The target is a Methanomicrobiales response regulator with CheY-like receiver, AAA-type ATPase, and DNA-binding domains.

Target sequence: MAGKAKILLMDDEQIILDVTNEVLAFLGYDVMFAQDGAAAVELYRREKEAGAPFDAVILDLSVPEGMGGKEAMQKLREYDPSVKAIVSSGYANDPAVTAYSDYGFSAKLTKPYKITDLKATLEELLKK

Starting antibody Fv, with heavy (H:) and light (L:) chains each numbered sequentially: VH: QVQLVQSGAEVKKPGSSVKVSCKASGGTFEFYVLSWVRQAPGQGLEYLGEVLPFNGKANYNKKFKGRVTITADKSTSTAYMELSSLRSEDTAVYYCARGEIELGQPPPDFEYWGQGTMVTVSS VL: DVVMTQSPLSLPVTLGQPASISCRSSQSLLYGYGNGLLNWFQQRPGQSPRRLIYKASNRDSGVPDRFSGSGSGTDFTLKISRVEAEDVGVYYCMQSLQRPQTFGQGTKLEIK

Structure prediction before any mutation:
């Protein structure tokens, strides 16, 4: 019996974390969250070493008071080259969004994004 | 097929309240924001507020000073707007409108609209 | 509240000719990506509003390609390349950047 797919959500804004967490749970995912990239990297490593790895991560690019999504992605790739990651940003013109695959991301979610976009992006990402 | 069907016209006295319903079909009710907009005769459009059906959270235009209550019933895919302490200037067509929930904190836009419900407030 | 100003408020147009409606916001509507959170609605006589354009330039499904939106930031335009009889009605712009969402005054398009 397979468990729910497990998602790590990283965003520094607690209100965004609360709403997106509720939506992801509604869509049938197990969700954990981190408020910056450093916490996200640590949580990713810890859960993988504990035998309960994340199936995907969603990384916000901009974290004014800490590590953002670009640096977090770099560190995650160094630790686990197979990591499946979605870049999330309100700034569509950032190269990490427009050329997300060059930064190691598998997909993008430009804020604001719809539940249907989130659902479809995760389904496509996780089907392999 | 997306459809928003509203309850029928109402005639009310000042000081009373009105509750208008909006039954939504098409798509998954919980993926959408249900909003209410009104239009007084010969006037433009004015936002009242919204509800997110998946958690029941509502947001209101403060212009109405707490007179508006917006709710959703997931089991019937129906949103409700109640306006209390009615005044003659509340005479308007009241529309429900639907947009998908957008993550990243912008207010919803209004992709689909109901047919409108005329509310007349007179002595 | 964000103030939305439309011009003209009355727009008589000859069938088959182009029409242009301007919308200006009291502050920038840019958010994240694109040209701004600015929407255009059409309200035909006796009908509910219908969304035509969202996020400044994206045409809704089923909206004829003679309708286009352009502009960015604070200044936006709705264009109809060739006006048809069914285009009669009132057109509204609306910002969806912040609550309360606010509408322009409306532009009444008529056939002369």
């Amino acid at each position: 019996m397979a468990g729910k797919a497990k998602i790590l959500l990283m965003d520094d804004e607690q209100i965004i974390l609360d709403v997106t967490n509720e939506v992801l749970a509604f869509l049938g995912y197990d969700v954990m969250f981190a408020q910056d990239g450093a916490a996200a990297v640590e949580l990713y490593r810890r859960e993988k070493e504990a035998g309960a790895p994340f199936d995907a991560v969603i990384l916000d690019l901009s974290v004014p008071e800490g590590m953002g999504g670009k640096e977090a992605m770099q560190k995650l790739r160094e630790y686990d080259p197979s990591v499946k990651a979605i870049v999330s940003s309100g700034y569509a013109n950032d190269p990490a969004v427009t050329a997300y695959s060059d930064y190691g991301f598998s997909a993008k979610l430009t804020k604001p994004y719809k539940i249907t976009d989130l659902k479809a992006t995760l389904e496509e990402l996780l089907k392999k | 097929q997306v459809q928003l069907v509203q309850s029928g016209a109402e005639v009310k006295k000042p000081g009373s309240s009105v509750k208008v319903s909006c039954k939504a079909s098409g798509g998954t009710f919980e993926f959408y924001v249900l909003s209410w907009v009104r239009q007084a005769p010969g006037q433009g459009l004015e936002y009242l507020g919204e509800v997110l059906p998946f958690n029941g959270k509502a947001n209101y235009n403060k212009k109405f000073k707490g007179r508006v209550t917006i709710t959703a019933d997931k089991s019937t895919s129906t949103a409700y707007m109640e306006l209390s302490s009615l005044r003659s200037e509340d005479t308007a067509v009241y529309y429900c409108a639907r947009g998908e929930i957008e993550l990243g904190q912008p207010p919803p836009d209004f992709e689909y609209w109901g047919q409108g419900t005329m509310v007349t407030v007179s002595s | 509240d964000v103030v939305m100003t439309q011009s003209p408020l009355s727009l008589p147009v000859t069938l088959g000719q182009p029409a242009s409606i301007s919308c200006r916001s009291s502050q920038s509507l840019l958010y994240g990506y694109g040209n701004g959170l600015l929407n255009w609605f059409q309200q035909r006589p006796g009908q509910s509003p219908r969304r035509l354009i969202y996020k400044a330039s994206n045409r809704d499904s089923g909206v004829p390609d003679r309708f286009s939106g352009s502009g960015s930031g604070t200044d936006f335009t709705l264009k109809i390349s060739r006006v048809e009889a069914e285009d009669v009605g009132v057109y509204y712009c609306m910002q969806s950047l912040q609550r309360p969402q606010t509408f322009g005054q409306g532009t009444k398009l008529e056939i002369k």

Every structure and binding outcome here is a computed prediction, and none has been measured in an assay.

## Step 1: H:Phe31 and L:Gly32

With H:Phe31→Leu and L:Gly32→Leu, is predicted binding stronger or weaker? Weaker, so the parent sequence, our best design so far, remains the starting one.

In CDR-H1, H:Phe31 nestles among target Phe26, Leu27, Ile115, Thr116 and Lys119, while L:Gly32 in CDR-L1 has no stable partner. Leucine may fill that largely hydrophobic patch less well than a ring, but the variant cannot be placed reliably on the target, and either mutation could be responsible.

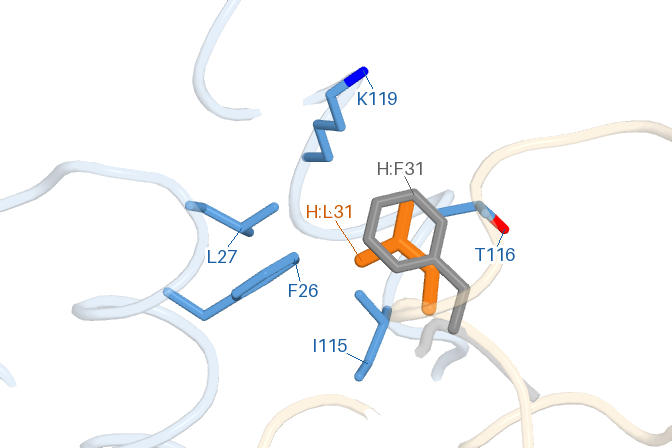
H:Phe31→Leu beside target Phe26, Leu27 and Ile115, with the old side chain gray, the new one orange and target residues blue. Throughout, dashed lines are the polar contacts of just the one model drawn; a bond that most other predictions lack is treated as absent in the text.

## Step 2: H:Glu100 and H:Glu102

Say we engineer H:Glu100→Met and H:Glu102→Arg into CDR-H3. Gain, loss, or no real change? A large predicted loss, and both are dropped.

H:Glu100 forms a salt bridge with target Lys114 and a hydrogen bond with Thr116, while H:Glu102 grazes target Pro112, Tyr113 and Lys114. No dependable bound structure emerges, but removing two negative charges and adding a positive one plausibly makes the loop a poor partner for that lysine.

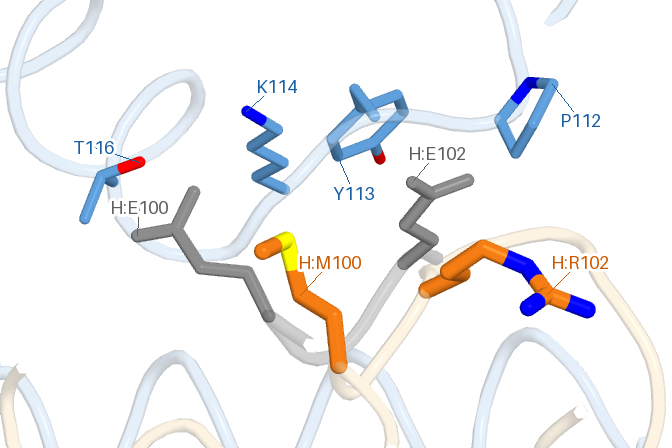
H:Glu100→Met and H:Glu102→Arg with target Pro112, Tyr113, Lys114 and Thr116.

## Step 3: H:Ile101 and L:Tyr33

What is your call on H:Ile101→Gln with L:Tyr33→Thr: keep, cut, or indifferent? Cut; modelled binding worsens sharply.

H:Ile101 lies against target Ile115, and their backbones share a hydrogen bond. L:Tyr33 only brushes target Gly90. A polar glutamine may suit that hydrophobic neighbor poorly, though the variant's placement is uncertain and the missing tyrosine could also matter.

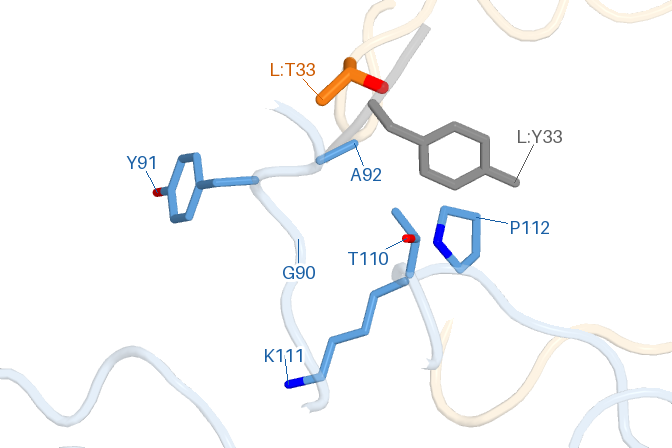
L:Tyr33→Thr near target Gly90, Tyr91, Lys111 and Pro112.

## Step 4: L:Tyr31 and L:Gly32

Is binding lost with L:Tyr31→Asn and L:Gly32→Gln? No, it is predicted to stay about the same, and the parent sequence stands.

Neither original residue holds a consistent contact, and the new L:Gln32 merely skims target Glu13 and Tyr91. Apparently little is given up and little is added.

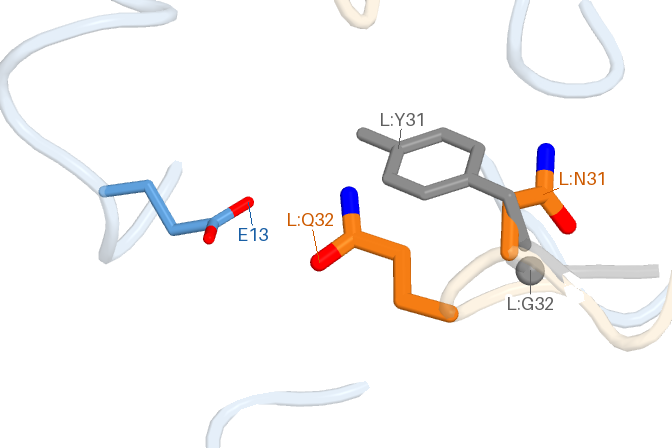
L:Gly32→Gln and L:Tyr31→Asn near target Glu13, with the old binder laid onto the new pose.

## Step 5: H:Leu103 and H:Gln105

Which word fits binding after H:Leu103→Trp and H:Gln105→Ile, stronger or weaker? Much weaker, by prediction, so neither carries forward.

H:Leu103 sits against target Val23 and Tyr113 and makes a backbone-to-backbone hydrogen bond with the latter. H:Gln105 has no regular partner. With no trustworthy model of the variant, we can only infer that tryptophan may be too bulky to let the backbones pair.

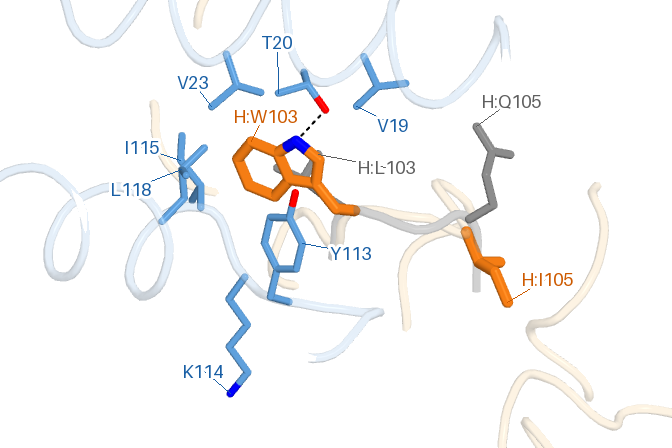
H:Leu103→Trp and H:Gln105→Ile with target Val19, Thr20, Val23 and Tyr113.

## Step 6: H:Ile101 and L:Gly32

Suppose we introduce H:Ile101→Trp and L:Gly32→Ser. Does binding rise, fall, or hold? It is predicted to fall, and we keep the parent sequence.

How this variant would sit is unresolved. Since L:Gly32 has no lasting contact to lose, suspicion falls on H:Ile101, where a large ring could disturb the fit against target Ile115. Both replacements so far are consistent with a preference for a compact hydrophobic residue, though neither is tested alone.

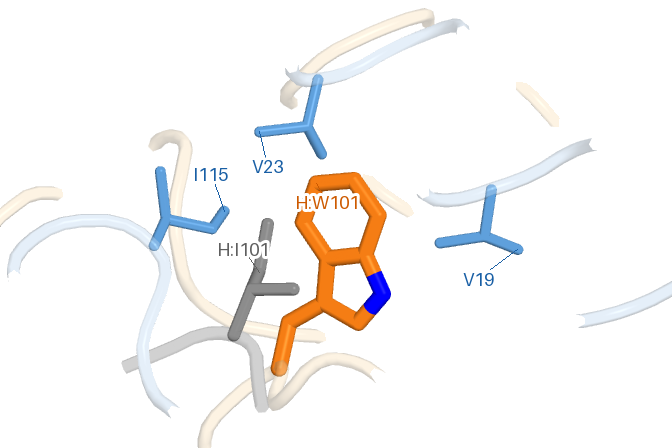
H:Ile101→Trp beside target Val19, Val23 and Ile115.

## Step 7: H:Glu30 and L:Tyr31

Keep, cut, or indifferent on H:Glu30→Val with L:Tyr31→Val? Indifferent; computed binding is essentially flat, and the parent sequence stays.

H:Val30 rests on target Phe26 as the glutamate does, suggesting that this contact needs no charge. L:Val31, like the tyrosine before it, finds no stable partner.

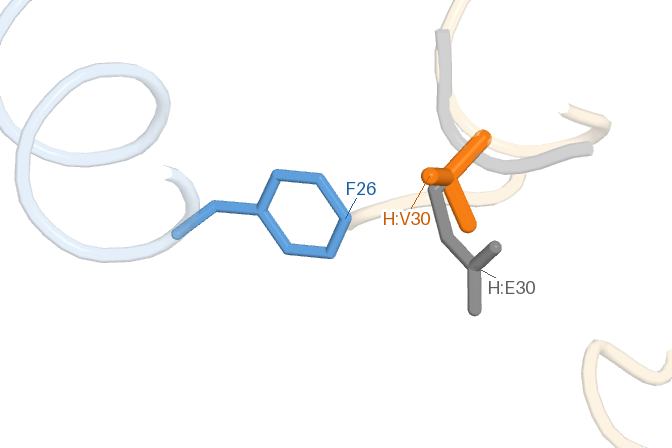
H:Glu30→Val next to target Phe26.

## Step 8: H:Glu100 and H:Gly104

Do H:Glu100→Thr and H:Gly104→Gln cost us binding? Yes, predicted binding declines, and both are set aside.

Threonine is short and neutral, so it cannot reproduce the salt bridge to target Lys114. H:Gly104 has no persistent contact, but glycine permits backbone angles that the loop may need. Lacking a reliable structure, we cannot choose between these explanations.

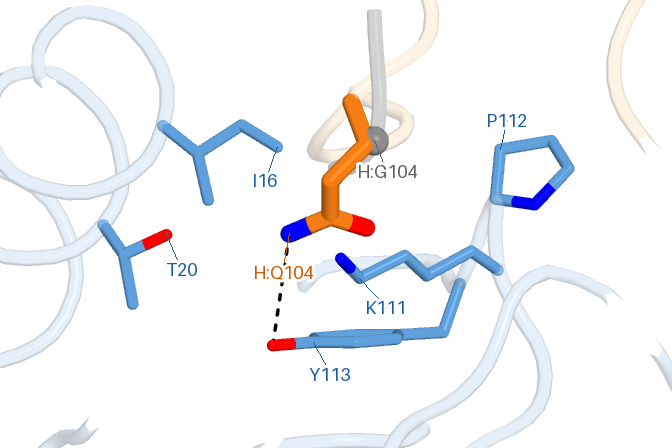
H:Gly104→Gln near target Ile16, Thr20, Pro112 and Tyr113.

## Step 9: H:Phe54 and H:Leu103

Stronger or weaker with H:Phe54→Met and H:Leu103→Asn? Weaker in the prediction, leaving the parent sequence unchanged.

H:Phe54 in CDR-H2 leans on target Glu22 and Val23, and H:Leu103 meets that same valine. The variant has no well-defined placement, but trading a ring for a flexible chain and a leucine for a polar amide probably erodes hydrophobic packing on this helix.

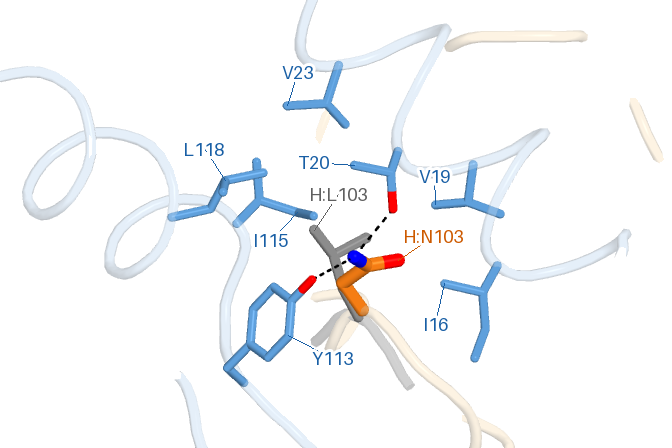
H:Leu103→Asn among target Val19, Thr20, Val23 and Tyr113.

## Step 10: H:Glu100 and H:Leu103

Say we build in H:Glu100→Asn and H:Leu103→Ile. Gain, loss, or little difference? A predicted loss, so the pair is discarded.

Asparagine lacks the charge that pairs with target Lys114, whereas isoleucine retains the hydrophobic character suited to target Val23 and Tyr113. The lost glutamate seems the likelier cause, although the modelled complex is too uncertain to confirm it.

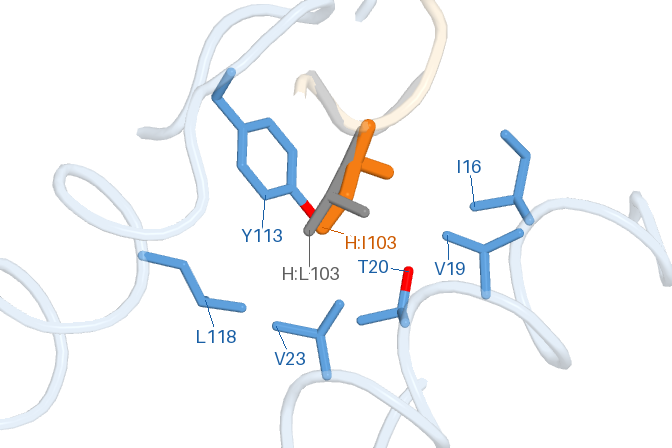
H:Leu103→Ile among target Ile16, Thr20, Val23 and Tyr113.

## Step 11: H:Leu103 and L:Gly32

Your call on H:Leu103→Ile with L:Gly32→Lys: keep, cut, or indifferent? Keep; predicted binding improves, and both mutations enter the parent sequence.

H:Ile103 preserves the packing against target Val23 and Tyr113, along with the backbone hydrogen bond. L:Lys32 adds a salt bridge to target Glu13, which neutral glutamine only skims in step 4. That charge pair is an attractive explanation, but its share of the gain is not isolated. Isoleucine is evidently acceptable here, which strengthens the case against H:Glu100→Asn in step 10.

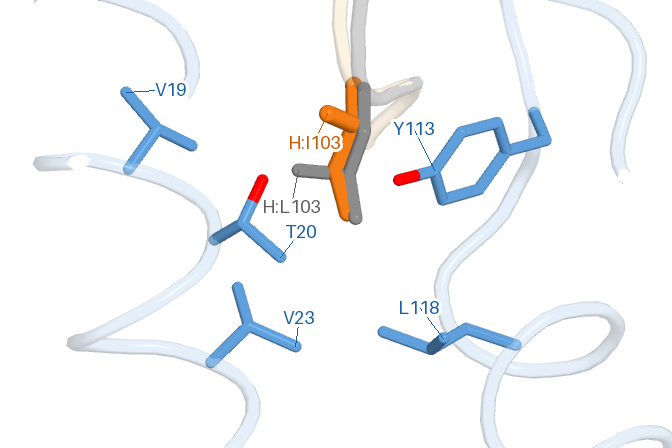
H:Leu103→Ile with target Val19, Thr20, Val23 and Tyr113.

## Step 12: H:Gln105 and L:Asn35

Is binding lost with H:Gln105→Leu and L:Asn35→Leu? No, the prediction is a gain, and both join the parent sequence.

Going into this step, H:Gln105 already rests against target Pro112. H:Leu105 keeps that contact, and L:Leu35 reaches the same proline, where asparagine has no firm contact. Proline's ring is nonpolar, so meeting it with two leucines plausibly buries more hydrophobic surface. Either or both may contribute.

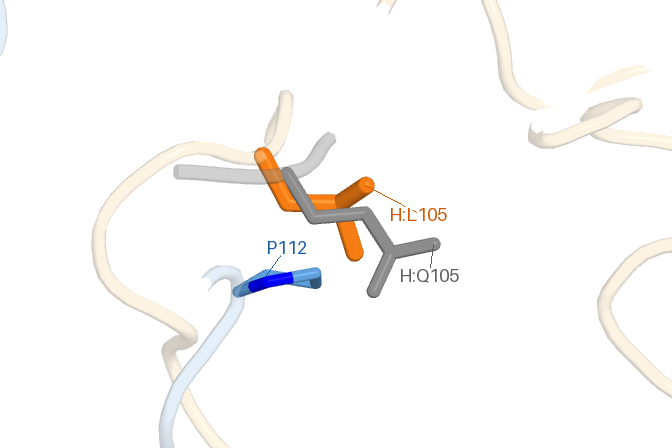
H:Gln105→Leu beside target Pro112.

## Step 13: H:Ile103 and L:Tyr33

Now take H:Ile103→Leu with L:Tyr33→Pro: stronger or weaker? Predicted binding is far weaker, and neither is retained.

The restored H:Leu103 keeps the backbone bond and the contacts with target Thr20 and Tyr113, and adds Val23. In the parent sequence, however, L:Tyr33 now lies across target Gly90, Lys111 and Pro112, while proline only grazes target Tyr91. H:Glu102 also loses its packing against target Tyr113. The likelier cause is the missing aromatic ring, perhaps compounded by proline's constraint on the loop.

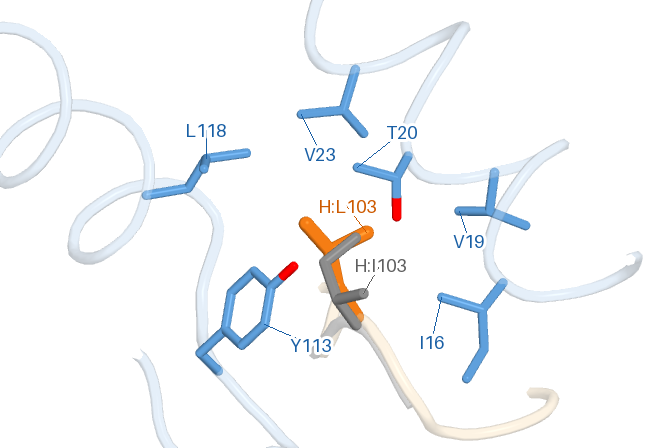
H:Ile103→Leu among target Thr20, Val23 and Tyr113.

## Step 14: H:Glu30 and H:Glu100

Suppose we make H:Glu30→Leu and H:Glu100→Arg. Gain, loss, or no real change? A computed loss, so the parent sequence holds.

H:Leu30 maintains the contact with target Phe26. H:Arg100 still touches target Lys114, but brings two positive charges together and gives up the hydrogen bonds to target Thr116. H:Glu102 also stops packing against target Tyr113 and Lys114. Every variant lacking H:Glu100 fares worse, suggesting that its charge and hydrogen bonding matter.

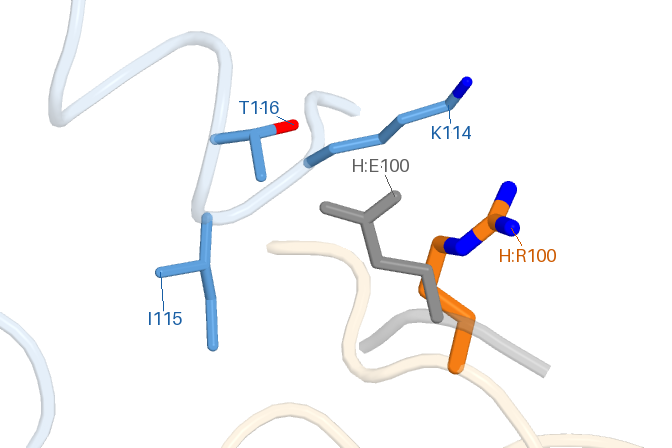
H:Glu100→Arg with target Lys114, Ile115 and Thr116.

## Step 15: H:Phe31 and H:Phe54

Would you keep H:Phe31→Tyr with H:Phe54→Lys, cut them, or shrug? Cut them; modelled binding worsens greatly.

H:Tyr31 holds on to target Phe26 and Ile115 but loses Leu27, Thr116 and Lys119, perhaps because its hydroxyl fits poorly. H:Phe54 lies against target Glu22, whereas lysine only brushes Glu22 and Phe26 and forms no salt bridge. A nearby opposite charge need not make up for lost packing, though the two effects cannot be separated here.

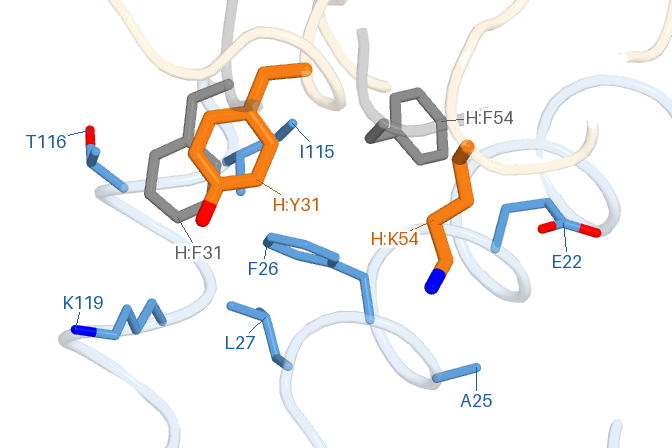
H:Phe31→Tyr and H:Phe54→Lys with target Glu22, Phe26, Leu27, Ile115, Thr116 and Lys119.

## What does this target want?

The best design comes from step 12 and carries H:Leu103→Ile, H:Gln105→Leu, L:Gly32→Lys and L:Asn35→Leu. It is predicted to bind far better than the start, with moderate confidence in the modelled interface.

Final sequence: VH: QVQLVQSGAEVKKPGSSVKVSCKASGGTFEFYVLSWVRQAPGQGLEYLGEVLPFNGKANYNKKFKGRVTITADKSTSTAYMELSSLRSEDTAVYYCARGEIEIGLPPPDFEYWGQGTMVTVSS VL: DVVMTQSPLSLPVTLGQPASISCRSSQSLLYKYGLGLLNWFQQRPGQSPRRLIYKASNRDSGVPDRFSGSGSGTDFTLKISRVEAEDVGVYYCMQSLQRPQTFGQGTKLEIK

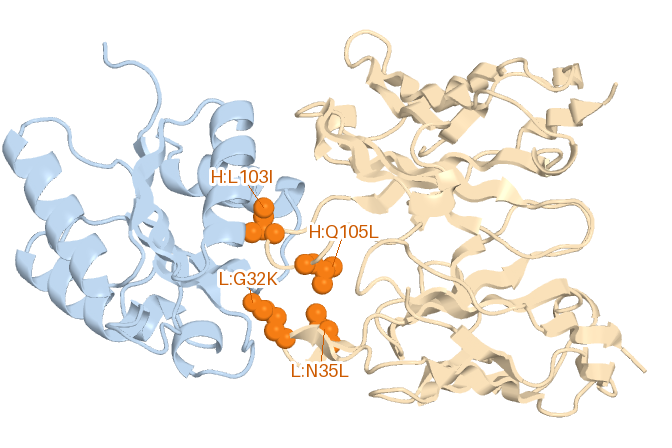
The final complex, with the target pale blue, the binder pale orange and side chains that differ from the start as orange spheres.

Because all mutations come in pairs, preferences at single positions are inferences. Against the target's helices, the predictions favor aromatic rings, with H:Phe31 on the patch around Phe26 and Ile115, and H:Phe54 on Glu22, to which H:Asn55 hydrogen-bonds. They favor compact hydrophobic residues in CDR-H3, with H:Ile101 on target Ile115, and H:Ile103 or leucine pairing its backbone with target Tyr113. Target Pro112 is well served by the nonpolar surfaces of H:Leu105, L:Leu35 and L:Tyr33.

The predictions also favor complementary charges, with H:Glu100 and H:Glu102 near target Lys114, and L:Lys32 at target Glu13. H:Glu30 and L:Tyr31 appear tolerant of change. They disfavor positive charge near target Lys114, bulky or polar replacements for H:Ile101 and H:Ile103, and giving up H:Glu100 or the rings of H:Phe31, H:Phe54 and L:Tyr33.